# Mutating a minibinder against a PadR family transcriptional regulator

The target was a PadR family transcriptional regulator from a Gemmatimonadota bacterium.

Target sequence: MTQITALILRAISAGYQYGFDIMEACQLPSGTVYPALRRLEKAGYLASSWESTAAAQAAARPRRKIYELTTDGTTALHAAERRLAEARRLLRDLPPAPTGEA

Starting binder sequence: HLSAAERARLAAALRRRFRRLRRLMKRVRELKRRGASKKEIREAKRRIRKVLQEIDALFSEAMANGLGELVNEIQPDLLKESLAILASP

The two are predicted to dock like this:
């Protein structure tokens, strides 16, 4: 799982369910976010649905896609978070670099 | 796929929204420069939010129809700047 895709999954788990909200949360451009959302959906990490017609009409705009994590997506995010925590633990425990050795 | 007419329709709809977004961003900057009321600035920002949601919907449609190149074509930093304006007081 790439760092970009893990960031997108994390944003969705935090409640950012629309493409522009995900872009804002991740600080990523549309050309990165929208293709990644498609890839993650195809891989089974995300499910999408269209807004209801009633909701879009009340807001006087076209329907947007809404994204949610699947069970596989949640599992993949937690695995990525575990790997990050382990990496941080290993780096925290490193001794200072030796002096003058190659 | 897809039909050239559908691509042209989506591209035109996106270009219209990006033009309106540019006008609204100019309006917010002008209102701030003049010291306009908070209510007036909030209303102008609300219109920006609505246009951004319309662009989101059009990008979603483009991706669903295999026209993903449309999410890149129109304005490199306009979307980033609009989000920054909404985040500022």
């Amino acid at each position: 799982m790439t760092q970009i895709t893990a960031l997108i999954l994390r944003a969705i788990s935090a409640g950012y369910q629309y493409g522009f909200d995900i872009m804002e949360a991740c600080q990523l451009p549309s050309g990165t976010v929208y293709p990644a959302l498609r890839r993650l959906e195809k891989a089974g990490y995300l499910a999408s649905s269209w807004e209801s017609t009633a909701a879009a009409q009340a807001a006087a705009r076209p329907r947007r896609k809404i994204y949610e994590l699947t069970t596989d997506g949640t599992t993949a995010l937690h695995a990525a978070e575990r790997r990050l925590a382990e990496a941080r633990r290993l780096l925290r425990d490193l001794p200072p670099a030796p002096t003058g050795e190659a | 796929h897809l039909s050239a007419a559908e691509r042209a329709r989506l591209a035109a709809a996106l270009r219209r929204r990006f033009r309106r977004l540019r006008r609204l961003m100019k309006r917010v900057r002008e209102l701030k420069r003049r010291g306009a009321s908070k209510k007036e600035i909030r209303e102008a920002k609300r219109r920006i939010r609505k246009v951004l949601q319309e662009i989101d919907a059009l990008f979603s449609e483009a991706m669903a129809n295999g026209l993903g190149e449309l999410v890149n074509e129109i304005q490199p930093d306009l979307l980033k700047e609009s989000l920054a304006i909404l985040a500022s007081p």

All structures and effects described here are computational predictions, and none has been checked by experiment.

## The surface around target F20

For the binder mutations L52D, Q53R and L79F, predicted binding was much lower, and the variant had no reliable docking position. In the starting design, which served as the first template, L52 and L79 lay against target F20, while Q53 hydrogen-bonded to target R61 and rested on R61 and R64. A charge beside an aromatic ring, or an arginine facing other arginines, could each have been costly.

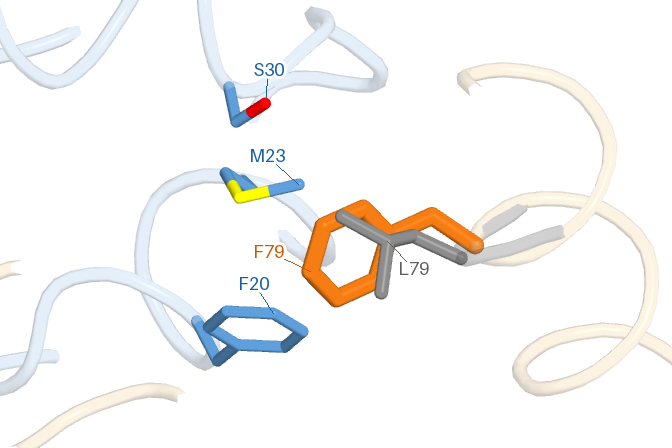
L79F overlaid on the template's pose near target F20, M23 and S30, with the old side chain gray, the new one orange and target residues blue. Each close-up shows one of several predicted models, with close polar atoms joined by dashes; some don't hold up in repeat predictions, and the text doesn't count them.

Following M25V, N72S and L83F, the binder was predicted to bind more tightly, and this variant became the template. In helix 4, L83 had touched only target E24, whereas F83 also reached F20 and M23. Covering more nonpolar surface plausibly helped, although the mutations were not tested separately. Binder position 25 remained out of steady contact, and S72 only grazed target S30 and G31.

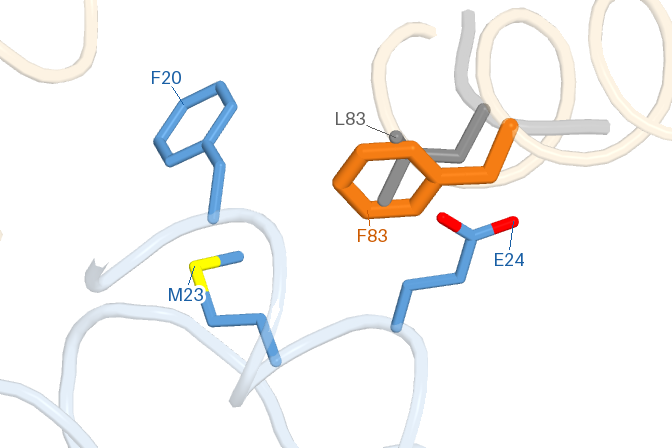
L83F beside target F20, M23 and E24.

## The patch at target S30 and Y34

In simulations of the complex, the E54Q, F59L, V71I variant bound far less favorably than the template and found no dependable placement. Binder E54 had leaned on target R61, F59 on F20, S30 and Y34, and V71 on S30 and Y34. Leucine may have been too small to replace a ring that spanned both target aromatics.

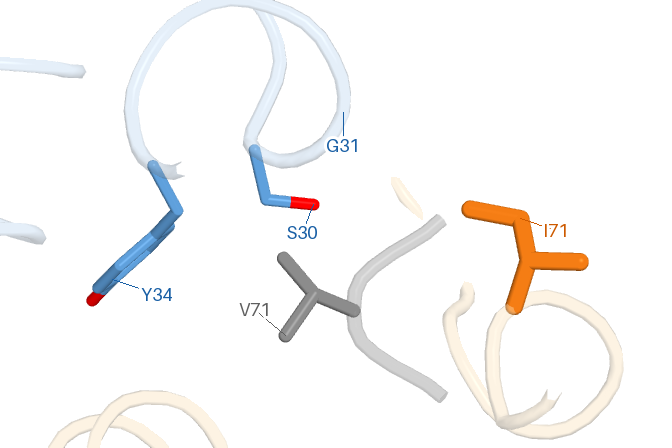
V71I overlaid on the template's pose near target S30, G31 and Y34.

When introduced together, Q53F, V71I and L79Y severely impaired predicted binding, leaving the arrangement of the complex uncertain. Each enlarged a contacting side chain: position 53 by target R61 and R64, 71 by S30 and Y34, and 79 by F20. Crowding was a possible cause.

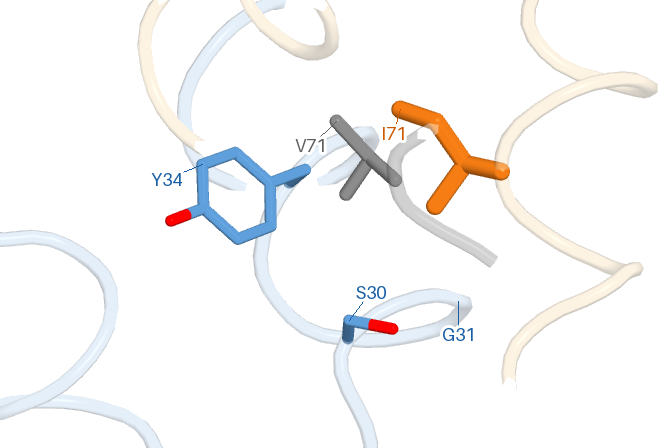
V71I beside target S30, G31 and Y34.

Binding was next computed for Q53N, E61D and V71H, and the result was a large loss, without a credible docked structure. Binder E61 had only brushed target W50, but V71, in helix 3, had formed a backbone hydrogen bond to target S30. A bulkier, polar histidine might have disturbed that close approach, while asparagine shortened the side chain lying on target R61 and R64.

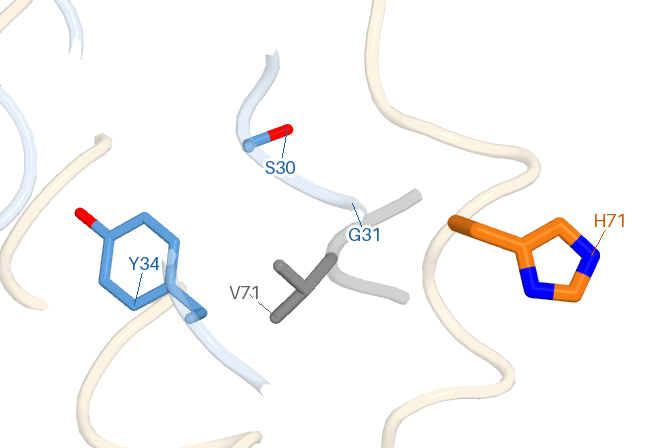
V71H overlaid on the template's pose near target S30, G31 and Y34.

For D56V, E61M and V71Y, modelled binding was far lower, and no placement could be trusted. Binder D56 had hydrogen-bonded to target Y34 and to the backbone of F20, which a valine side chain cannot do. Tyrosine also put a large ring into the space V71 had occupied beside target S30 and Y34.

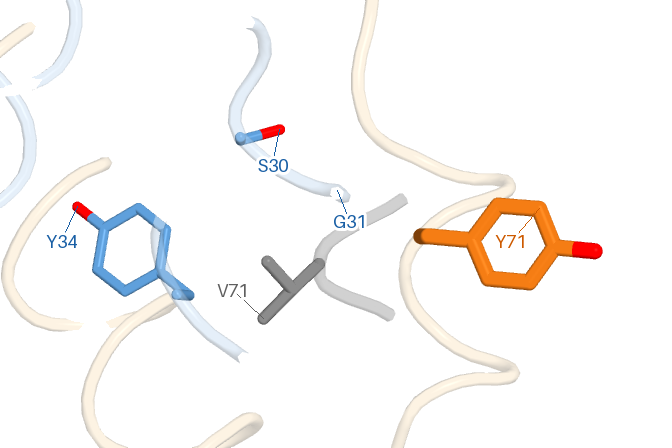
V71Y overlaid on the template's pose near target S30, G31 and Y34.

## The binder helices facing target F20 and R64

Following Q53R, L79V and F83N, the binder was expected to bind much less tightly, and it did not dock convincingly. Both helix 4 mutations shrank side chains that had covered target F20, and asparagine was a polar substitute for the ring against target M23. Arginine again brought positive charge toward target R61 and R64.

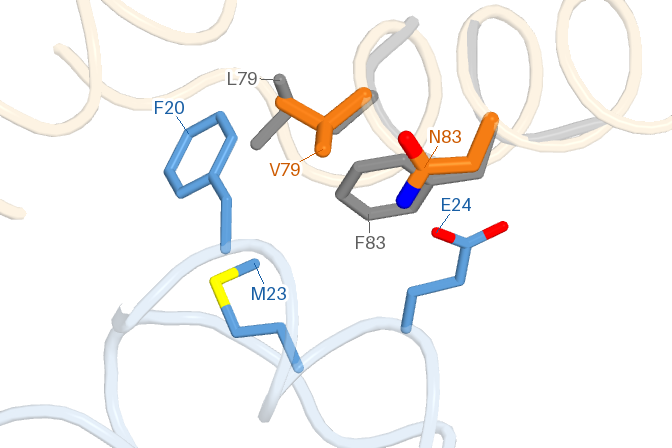
F83N and L79V overlaid on the template's pose near target F20, M23 and E24.

In simulations, the Q53K, D56Y, M63R variant bound far less favorably, with no well-defined orientation. Binder M63 had lain along target Y34 and R38. The variant thus added positive charge near target R38, R61 and R64 while removing the D56 carboxylate, which suggested electrostatic repulsion.

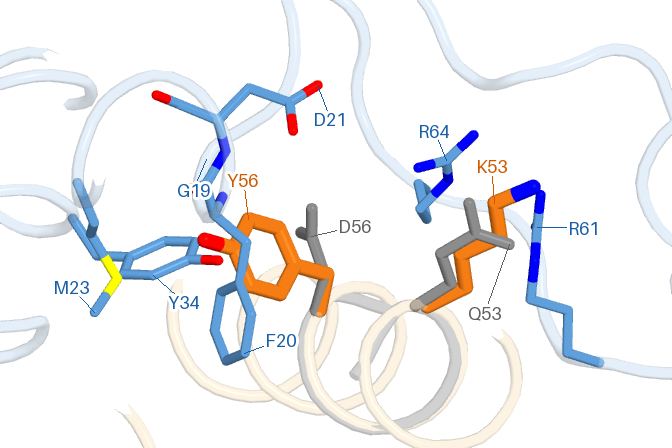
D56Y and Q53K overlaid on the template's pose near target G19, F20, Y34, R61 and R64.

## The periphery and binder helix 2

When introduced into the binder, L14M, E69D and S82T improved predicted binding, and all three were carried into the new template. These positions, in helices 1, 3 and 4, made no lasting contact with the target before or after, so the contacts did not explain the gain.

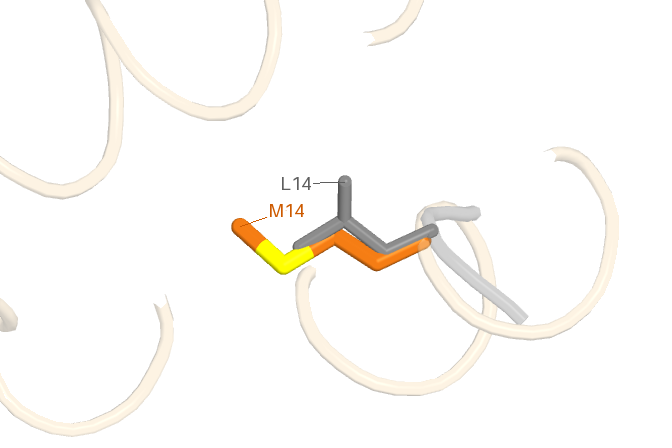
L14M, with no target residue close enough to be drawn.

The computed result for L52V, D56F and M63Y was a steep loss relative to the template, with no reliable complex. D56 had hydrogen-bonded to the target backbone at both G19 and F20, and phenylalanine offered no equivalent acceptor. Valine also shortened a side chain touching target F20, and tyrosine replaced a flexible methionine beside target Y34 and R38.

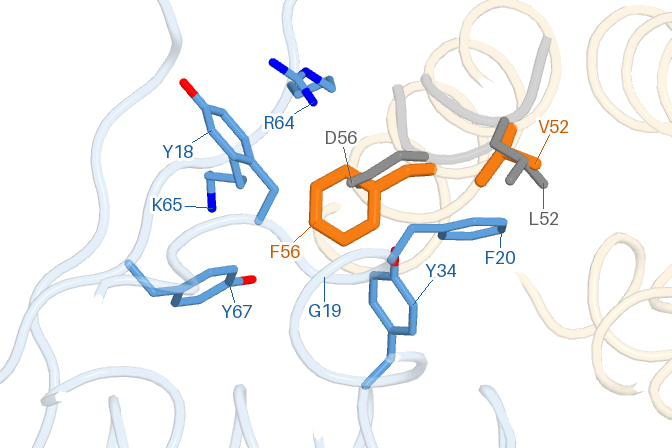
D56F and L52V overlaid on the template's pose near target G19, F20, Y34 and R64.

For A12R, L67A and D77E, predicted binding was about steady, and the template was kept. Neither the old nor the new residues, in helix 1, a loop and helix 4, touched the target consistently, in keeping with the neutral result.

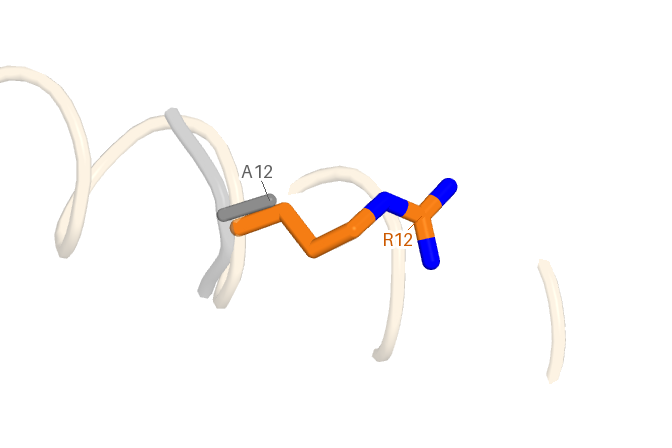
A12R, with no target residue near enough to be shown.

Following D56Y, F59I and Q75D, the binder was predicted to bind far less tightly and lacked a settled position. Binder Q75 had been in a loop without steady target contact. The likelier causes were in helix 2, where both the carboxylate at the target's G19 and F20 backbone and the ring between its F20 and Y34 were replaced.

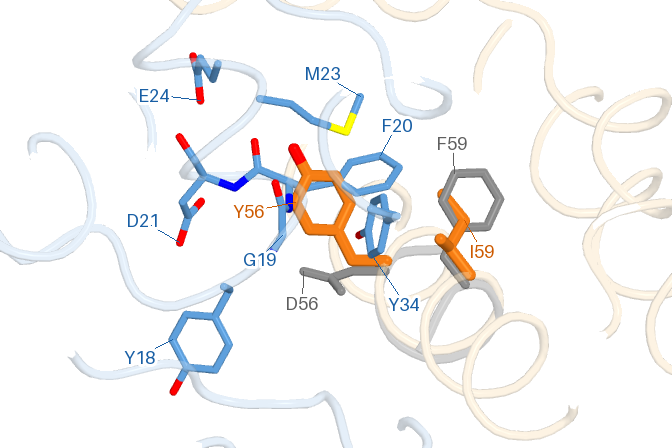
D56Y and F59I overlaid on the template's pose near target G19, F20 and Y34.

## The target aromatics and neighboring arginines

In simulations, the Q53W, D56Y, A64V variant bound much less favorably, and its docking was unresolved. Two large aromatics replaced polar residues that had rested on target R64. Binder A64 had sat against target W50, where a branched valine may also have fitted poorly.

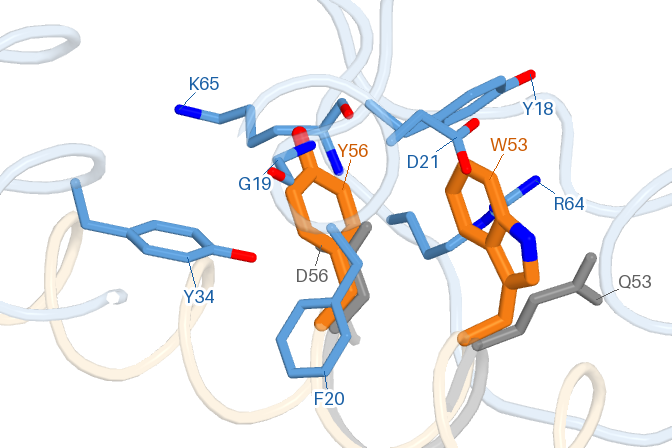
D56Y and Q53W overlaid on the template's pose near target G19, F20, Y34 and R64.

When combined, F59Y, A64Q and F83D greatly impaired modelled binding and gave no trustworthy structure. Aspartate removed the ring covering target F20 and M23 and brought a negative charge toward target E24. The added hydroxyl at binder position 59, or the longer side chain facing target W50, may have contributed.

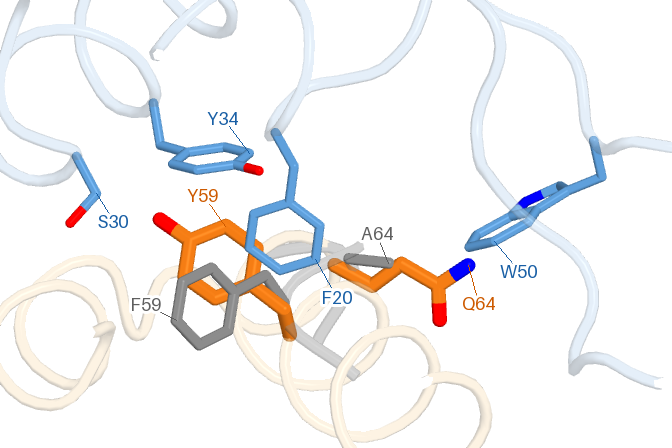
F59Y and A64Q near target F20, S30, Y34 and W50.

Binding was also computed for I55M, D56E and E61L, and the result was a large loss, although this variant did dock. M55 still touched target F20, and L61 still skimmed W50. E56 kept the hydrogen bond to the target's G19 backbone and gained contact with Y18 and a salt bridge to R64, but lost the hydrogen bonds to Y34 and the F20 backbone. Binder V71 also stopped packing against target S30. These shifts suggested that length mattered at position 56 as well as charge.

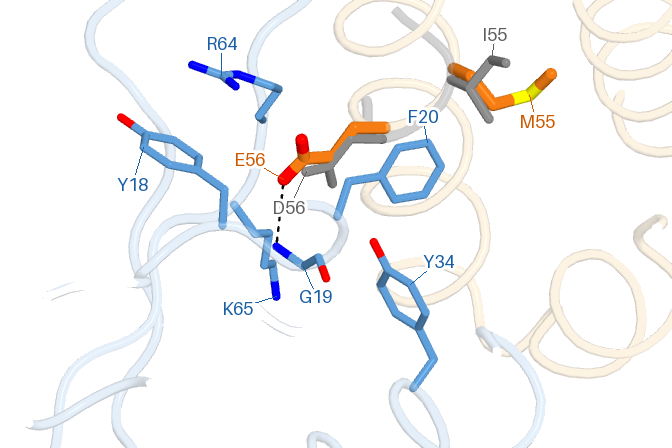
D56E and I55M near target Y18, G19, F20, Y34 and R64.

For F59I, M63Q and F83L, predicted binding was much lower, and the binder could not be placed with confidence. Both phenylalanines next to target F20 became smaller aliphatic residues, and the methionine on target Y34 and R38 became polar. Reduced nonpolar coverage was a reasonable explanation.

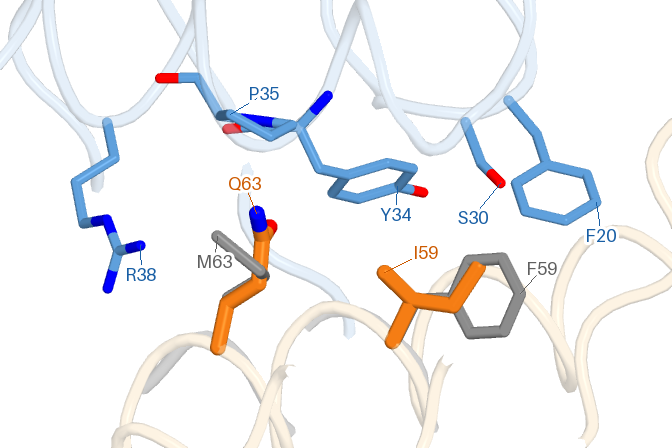
F59I and M63Q overlaid on the template's pose near target F20, S30, Y34 and R38.

Following K50A, Q53D and L67A, the binder was predicted to bind more tightly, and the mutations were kept. D53 still rested on target R61 and R64, and exchanged the glutamine's hydrogen bond to R61 for a salt bridge with R64. A50 lost the lysine's faint contact with target A59 and A60, and binder position 67 remained out of contact. Elsewhere, D56 lost its hydrogen bond to target Y34, and F59 and V71 no longer packed against S30. Better charge complementarity may have outweighed these losses, though Q53D was never tested alone.

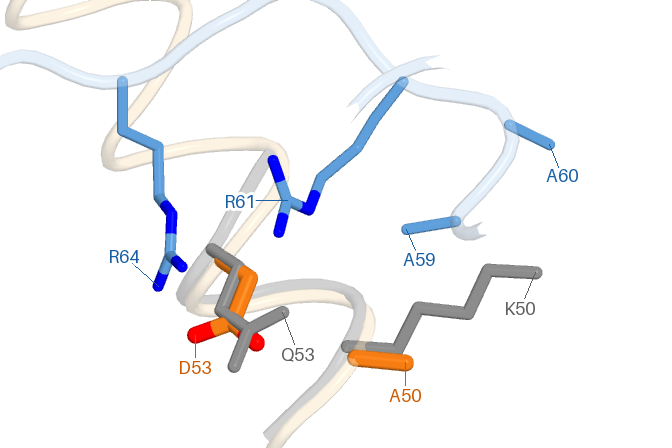
Q53D and K50A near target A59, A60, R61 and R64.

## The interface as a whole

This last variant was the best overall, with a confidently modelled interface and far better predicted binding than the start. It carried L14M, M25V, K50A, Q53D, L67A, E69D, N72S, S82T and L83F.

Final binder sequence: HLSAAERARLAAAMRRRFRRLRRLVKRVRELKRRGASKKEIREAKRRIRAVLDEIDALFSEAMANGAGDLVSEIQPDLLKETFAILASP

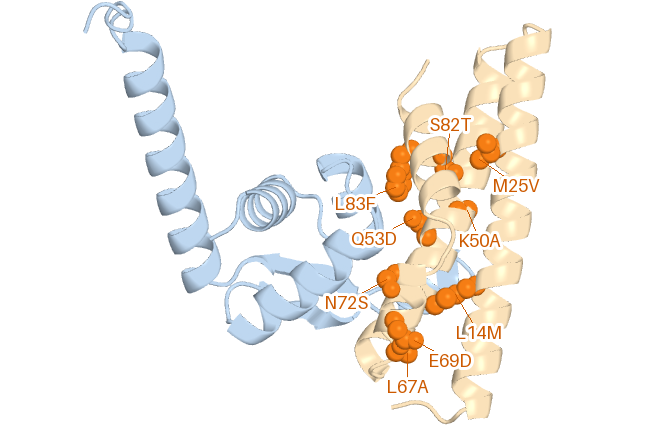
The final complex, with the target pale blue, the binder pale orange and side chains that differ from the start shown as orange spheres.

Because mutations always came in groups, the preferences at individual positions were inferences. The predictions favored a nonpolar cover for target F20, supplied by binder L52, I55, F59 and L79, with phenylalanine at 83 extending it over target M23. Against target Y34, they favored F59, a flexible M63 and a compact V71, whose backbone bonded to target S30. Small residues, binder S60 and A64, suited the surface at target W50.

Among the polar contacts, the predictions favored aspartate at 56, bonded to the target backbone at G19 and F20, and another at 53, paired with target R64. Binder E54 lay against target R61, while binder R49 formed salt bridges with target D21 and E24.

The changes to avoid were those found in poorly predicted variants: added positive charge facing the target's arginines, bulky residues at 53, larger side chains at 64 or 71, smaller or polar replacements around target F20, and any of the tested substitutes for D56 or F59, even the conservative glutamate and tyrosine.